How can a small protein cover a surface where greasy leucines and methionines lie beside charged arginines and aspartates? Burying the first kind is rewarding, while the second needs water or a suitable partner. That is the problem posed by this site on an endonuclease domain-containing protein from Microbacteriaceae.

Target sequence: MSVRGRAPRLAGIHGHQIADSLARVVTHPEHGLRVADPATTWAMLGGMLRHPYDLVAAGDAIVRTPRIPGPTPRIERDAWGTVAELDVALRAGRRRGAAALRDALRRIRAGSASRMETWVRLIIVDAGLPEPVIDHDVFDGRGRFVGCVDLAYPHLRIAIEYEGDQHRTDPRQWQRDIEKHEALADLGWRVIRVSRDHVFSDPESISRRVRAAIAAQR

The starting design, a 66-residue minibinder with three helices: MTKEELRKEIAKELKSQMIAIVYALFGDEGPSPDPNEELKEILEELESDEFDKEILEEVEELMENQ

All structures and outcomes here are model predictions, untested by experiment. Each variant mutates the running best, initially the starting design, and is compared with it.

## Position 17

Is the Gln17→Arg variant a stronger binder? No, it is predicted to be weaker, and is set aside. Gln17, on the binder's first helix, hydrogen-bonds to target Thr41 and to the backbone of target Ser21, Arg24 and Asp37. Arginine keeps only the Ser21 bond, adds one to target Ala36, and shifts the pose. Its positive charge lands near target Arg24, which plausibly explains the loss.

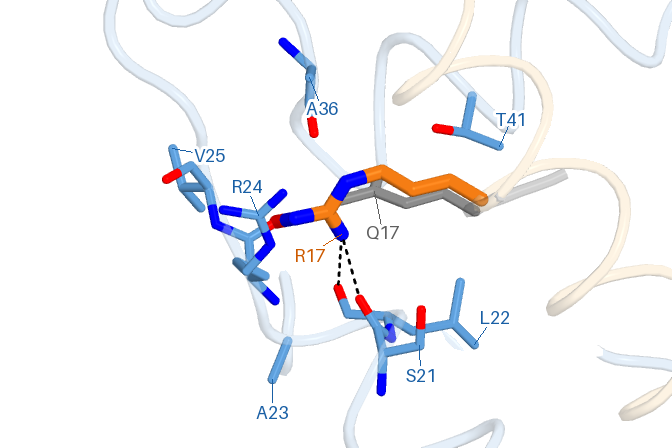
Gln17→Arg near target Ser21, Arg24, Ala36 and Thr41, with the old side chain gray, the new one orange and target residues blue. In every panel, a dashed line is a polar contact in that particular model; the text counts only contacts that most of the models share.

## Positions 29 and 43

Does Glu29→Val/Leu43→Ser sacrifice binding strength? Yes, predicted strength drops, and the pair is discarded. Loop residue Glu29 only grazes target Arg115, Tyr162 and Arg196; valine, in a different pose, brushes target Arg64. Position 43, on the second helix, has no lasting target contact either way. Losing an acid near arginines or a leucine that supports the fold could be responsible.

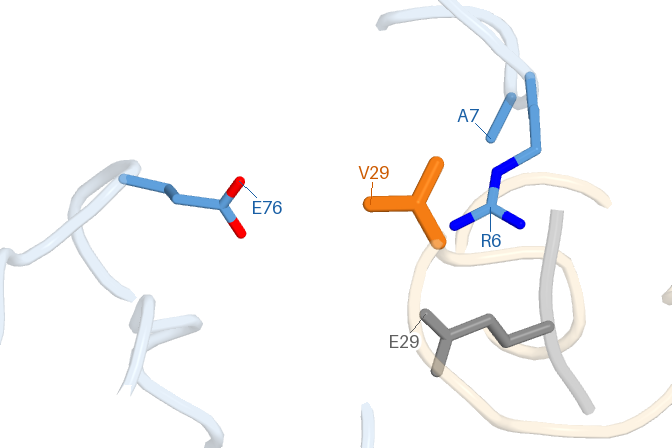
Glu29→Val near target Arg6, Ala7 and Glu76, with the old binder overlaid on the new pose.

## Positions 29 and 51

How does Glu29→Asp/Phe51→Leu affect complex formation? It is predicted to make little difference, so the starting design stays. With a shift in pose, Asp29 forms salt bridges to target Arg115 and Arg196. Leucine on the third helix rests against target Met48, as phenylalanine did. The new bridges bring no net gain, perhaps because exposed charges are already well served by water.

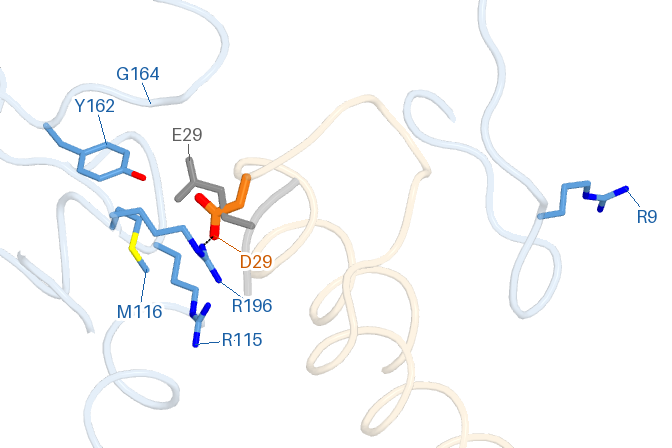
Glu29→Asp near target Arg115, Tyr162 and Arg196.

## Positions 21 and 46

Is Ile21→Thr/Leu46→Ile a stronger binder? No, it is expected to bind about as well, and is not kept. Thr21, on the first helix, retains isoleucine's contacts with target Leu22, Thr41 and Leu45. Ile46, on the second, still meets target Met48. Although the pose shifts, both branched side chains seem able to cover the same surface.

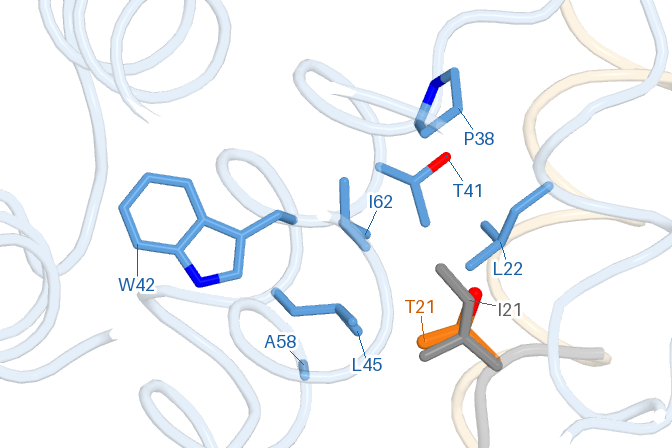
Ile21→Thr among target Leu22, Thr41 and Leu45.

## Position 22

Does Val22→Gln cost binding strength? Yes, the prediction is weaker binding, so valine stays. This first-helix residue only skims target Leu45; glutamine skims target Leu49 too, and the pose moves. A polar amide probably suits these leucine surroundings poorly, though such light contacts leave the cause uncertain.

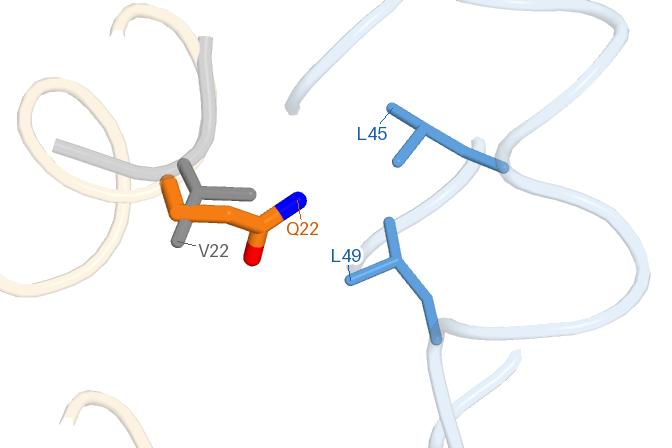
Val22→Gln beside target Leu45 and Leu49.

## Positions 23 and 30

What does Tyr23→Arg/Gly30→Ala do to complex formation? The model leaves it about unchanged, and neither mutation is kept. Tyr23, on the first helix, has only a glancing contact with target Ile18, which arginine loses. Loop position 30 stays clear of the target. The pose shifts, but there seems to be little at stake here.

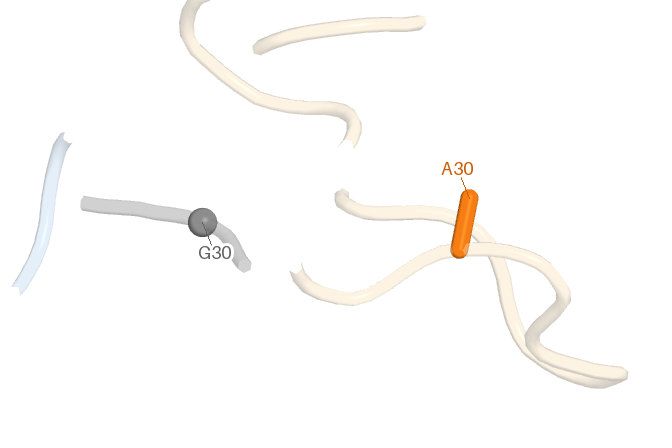
Gly30→Ala, with the old binder overlaid on the new pose and no target residue near enough to draw.

## Positions 24, 32 and 63

Is Ala24→Phe/Ser32→Asp/Met63→Leu a stronger binder? Yes, it is predicted to be stronger, and becomes the running best. Ala24, on the first helix, hardly reaches target Ile18, whereas phenylalanine lies against both Ile18 and target Ala61. Loop residue 32 gives up a faint contact with target Arg196, and third-helix position 63 keeps touching target His28. Extra nonpolar burial by the ring is a plausible reason, but the three mutations are not separated.

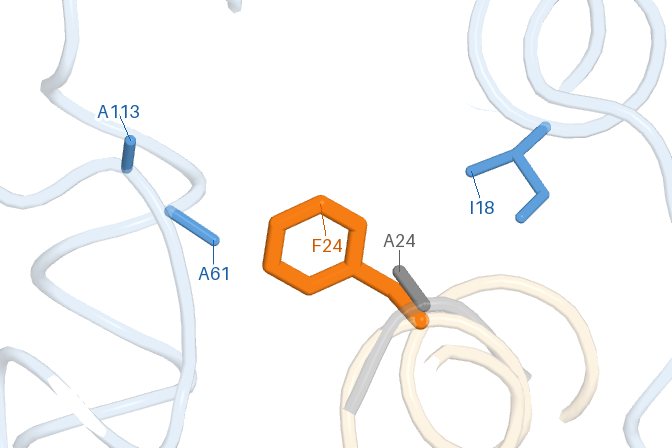
Ala24→Phe beside target Ile18, Ala61 and Ala113.

## Positions 23, 26 and 45

Does Tyr23→Lys/Phe26→Tyr/Glu45→Gly sacrifice binding strength? No, computed strength is roughly preserved, and the running best stands. Tyr26, on the first helix, keeps the ring against target Arg115 and adds a hydrogen bond to target Asp54. Lys23 loses tyrosine's packing with target Ile13. Gly45, on the second helix, gives up contact with target Met48 and a salt bridge to target Arg96. Gains and losses may cancel.

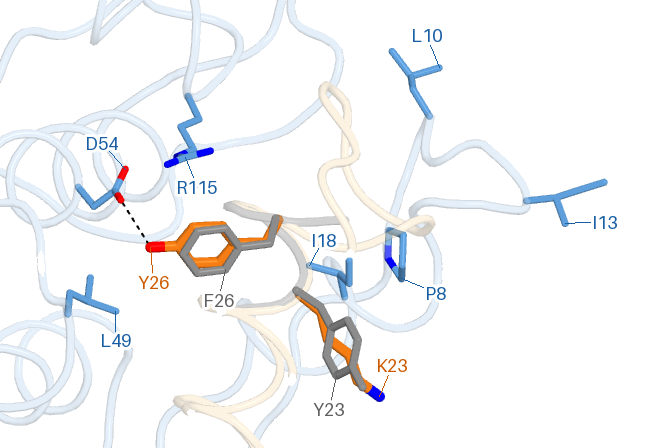
Phe26→Tyr and Tyr23→Lys near target Ile13, Ile18, Asp54 and Arg115.

## Position 26

How does Phe26→Leu alone affect complex formation? It is predicted to favor it, and leucine is carried forward. Phenylalanine leans on target Arg115, while leucine has no persistent target contact. Elsewhere, binder Gln17 gains packing with target Leu22 and Pro38, and binder Ala20 with target Ile18. Binder Glu38 also escapes the like charge of target Asp54. Removing the ring may let the binder settle better, despite a few lost contacts.

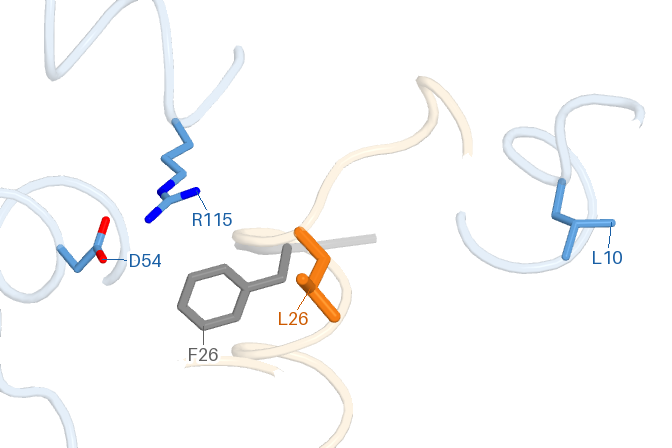
Phe26→Leu near target Leu10, Asp54 and Arg115.

## Positions 26 and 45

Is Leu26→Tyr/Glu45→Gly a stronger binder? No, it is modelled as weaker, and is dropped. Tyrosine reaches target Leu49 and Arg115 and hydrogen-bonds to target Asp54, while glycine abandons target Met48. Binder Ser16 loses its hydrogen bonds to target Ser21, and binder Glu38 again approaches target Asp54. This fits the idea that a ring at 26 hampers seating, although glycine may also loosen the second helix.

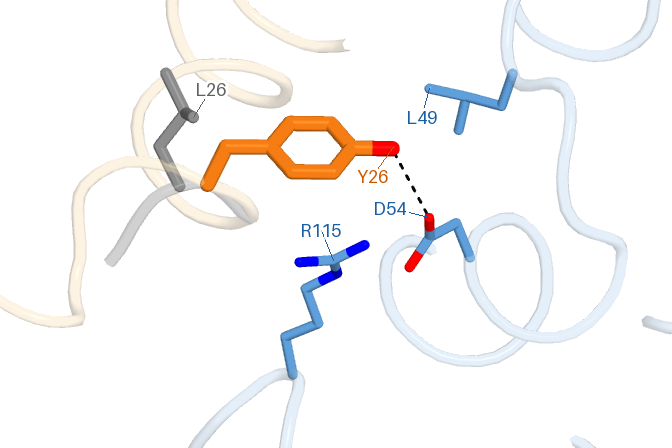
Leu26→Tyr beside target Leu49, Asp54 and Arg115.

## Positions 17, 18 and 62

Does Gln17→Met/Met18→Ala/Leu62→Gln give up binding strength? No, predicted strength holds about level, and the running best is unchanged. Met17 lacks glutamine's side-chain hydrogen bonds but nestles among target Leu22, Arg24, Ala36, Asp37, Pro38 and Thr41. Next door, Ala18 loses most of methionine's contact with target Thr41, Met44 and Leu45. Third-helix Gln62 still touches target Val35. A flexible, uncharged side chain at 17 may be able to substitute packing for hydrogen bonds.

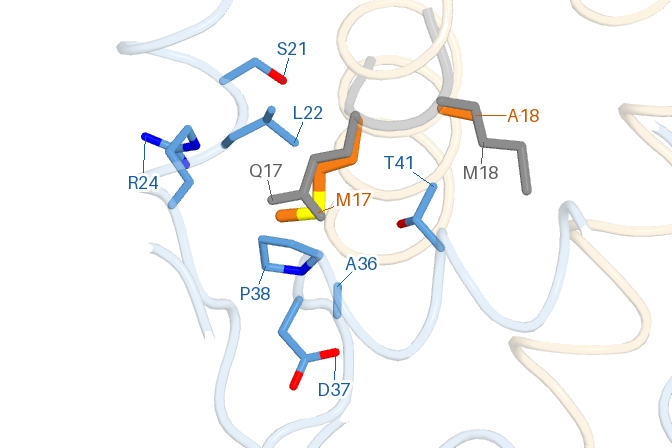
Gln17→Met and Met18→Ala near target Leu22, Arg24, Pro38 and Thr41.

## Positions 38 and 46

What is the effect of Glu38→Ile/Leu46→Arg on complex formation? It is predicted to be strongly disfavored, and the variant is rejected. On the second helix, Glu38 had lain against target Arg50 and Leu46 against target Met48. No reliable placement emerges, so new contacts cannot be read. A charge on the methionine patch, or a lost acid beside arginine, could be the cause.

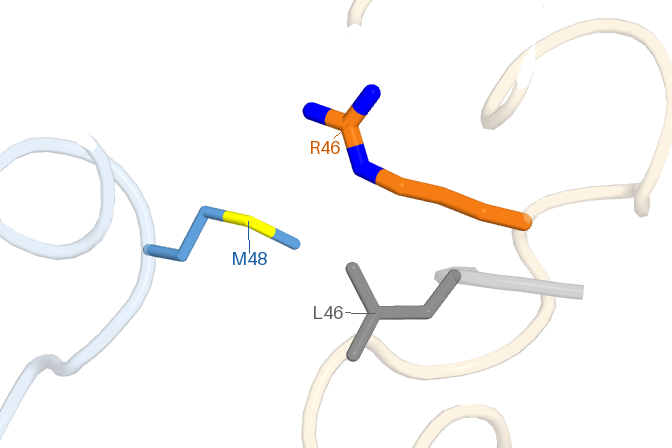
Leu46→Arg beside target Met48, with the variant overlaid on the earlier design's pose.

## Positions 14, 17 and 36

Is Leu14→Gly/Gln17→His/Asn36→Trp a stronger binder? No, it is predicted to be far weaker, and is discarded. The model cannot place it with confidence. First-helix Leu14 had covered target Ala36, Thr40, Thr41 and Met44, Gln17 had supplied its hydrogen bonds, and loop residue Asn36 had bonded to target Arg115. Glycine probably removes packing and destabilizes the helix, but the two new rings may share the blame.

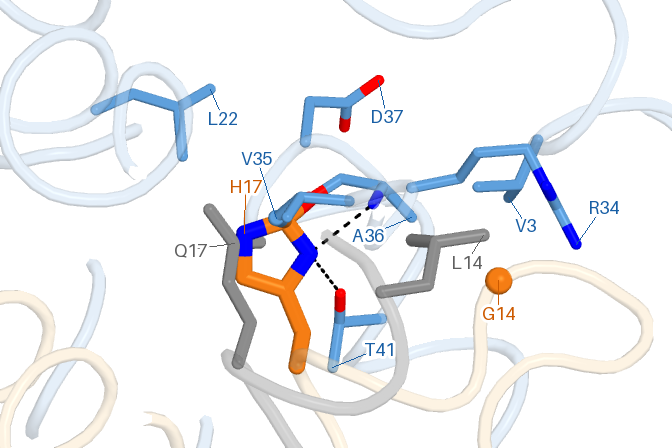
Gln17→His and Leu14→Gly near target Leu22, Val35, Ala36 and Thr41.

## Positions 36 and 66

Does Asn36→Lys/Gln66→Leu sacrifice binding strength? No, predicted strength improves, making this the running best. Lys36 loses the hydrogen bond to target Arg115. Terminal Leu66 trades glutamine's packing on target His31 for light touches along target His28, His31, Leu33 and Val35. These direct contacts hardly explain a gain. The benefit may come from the binder's loop, where Asp32 now forms a salt bridge with target Arg115 and Pro33 meets target Phe200.

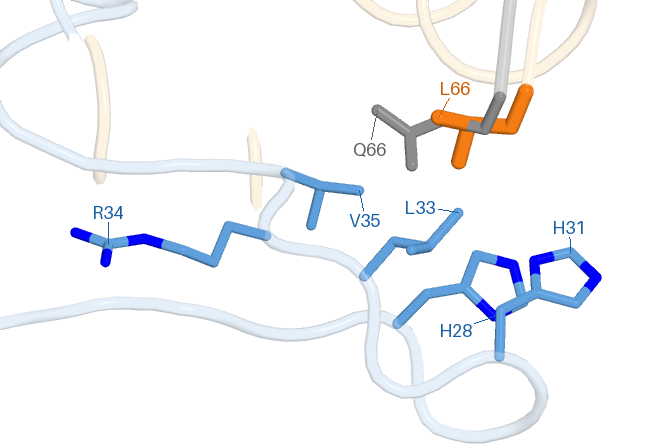
Gln66→Leu near target His28, His31, Leu33 and Val35.

## Position 29

How does Glu29→Asp alone affect complex formation? The prediction is little change, so glutamate stays. Glu29 has no settled target contact here, and aspartate merely brushes target Asp165, Gln166 and Arg196. Either acid seems acceptable at this edge.

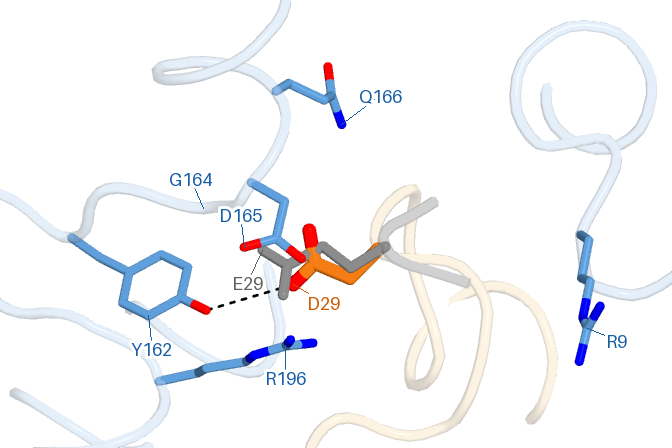
Glu29→Asp near target Asp165, Gln166 and Arg196.

## What the predictions favor

The best design overall carries Ala24→Phe/Phe26→Leu/Ser32→Asp/Asn36→Lys/Met63→Leu/Gln66→Leu. It is predicted to bind far better than the start, with a confidently modelled interface.

Final sequence: MTKEELRKEIAKELKSQMIAIVYFLLGDEGPDPDPKEELKEILEELESDEFDKEILEEVEELLENL

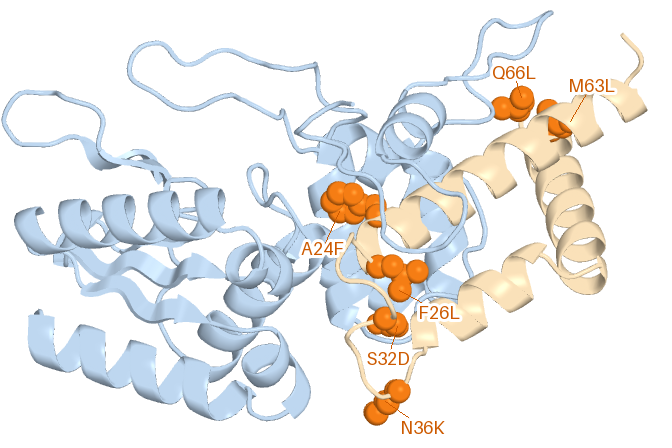
The final complex, with the target pale blue, the binder pale orange and side chains that differ from the start as orange spheres.

The binder's first helix carries most of the interface. The predictions favor nonpolar side chains at 14, 18, 21 and 25, covering target Leu22, Met44, Leu45 and Leu49, although smaller residues at 18 and 21 are tolerated in combination. Position 17 suits an uncharged, flexible residue such as glutamine, bonding to target Thr41 and the nearby backbone. Phenylalanine at 24, by target Ala61, belongs to a favored set, and leucine outperforms phenylalanine at 26.

Beyond that helix, the modelled interface uses nonpolar residues at 42, 46 and 51 around target Met48, and loop prolines against target Phe200. Acids at 13, 32, 41 and 54 pair with target Arg24, Arg115, Arg50 and Arg96, respectively.

The predictions argue against arginine at 17, glutamine at 22 and a ring at 26. Glycine at 14 and arginine at 46 are also suspect, though each appears only alongside other mutations. An added hydrogen bond or salt bridge is no guarantee of predicted gain; how the whole binder sits seems to matter more.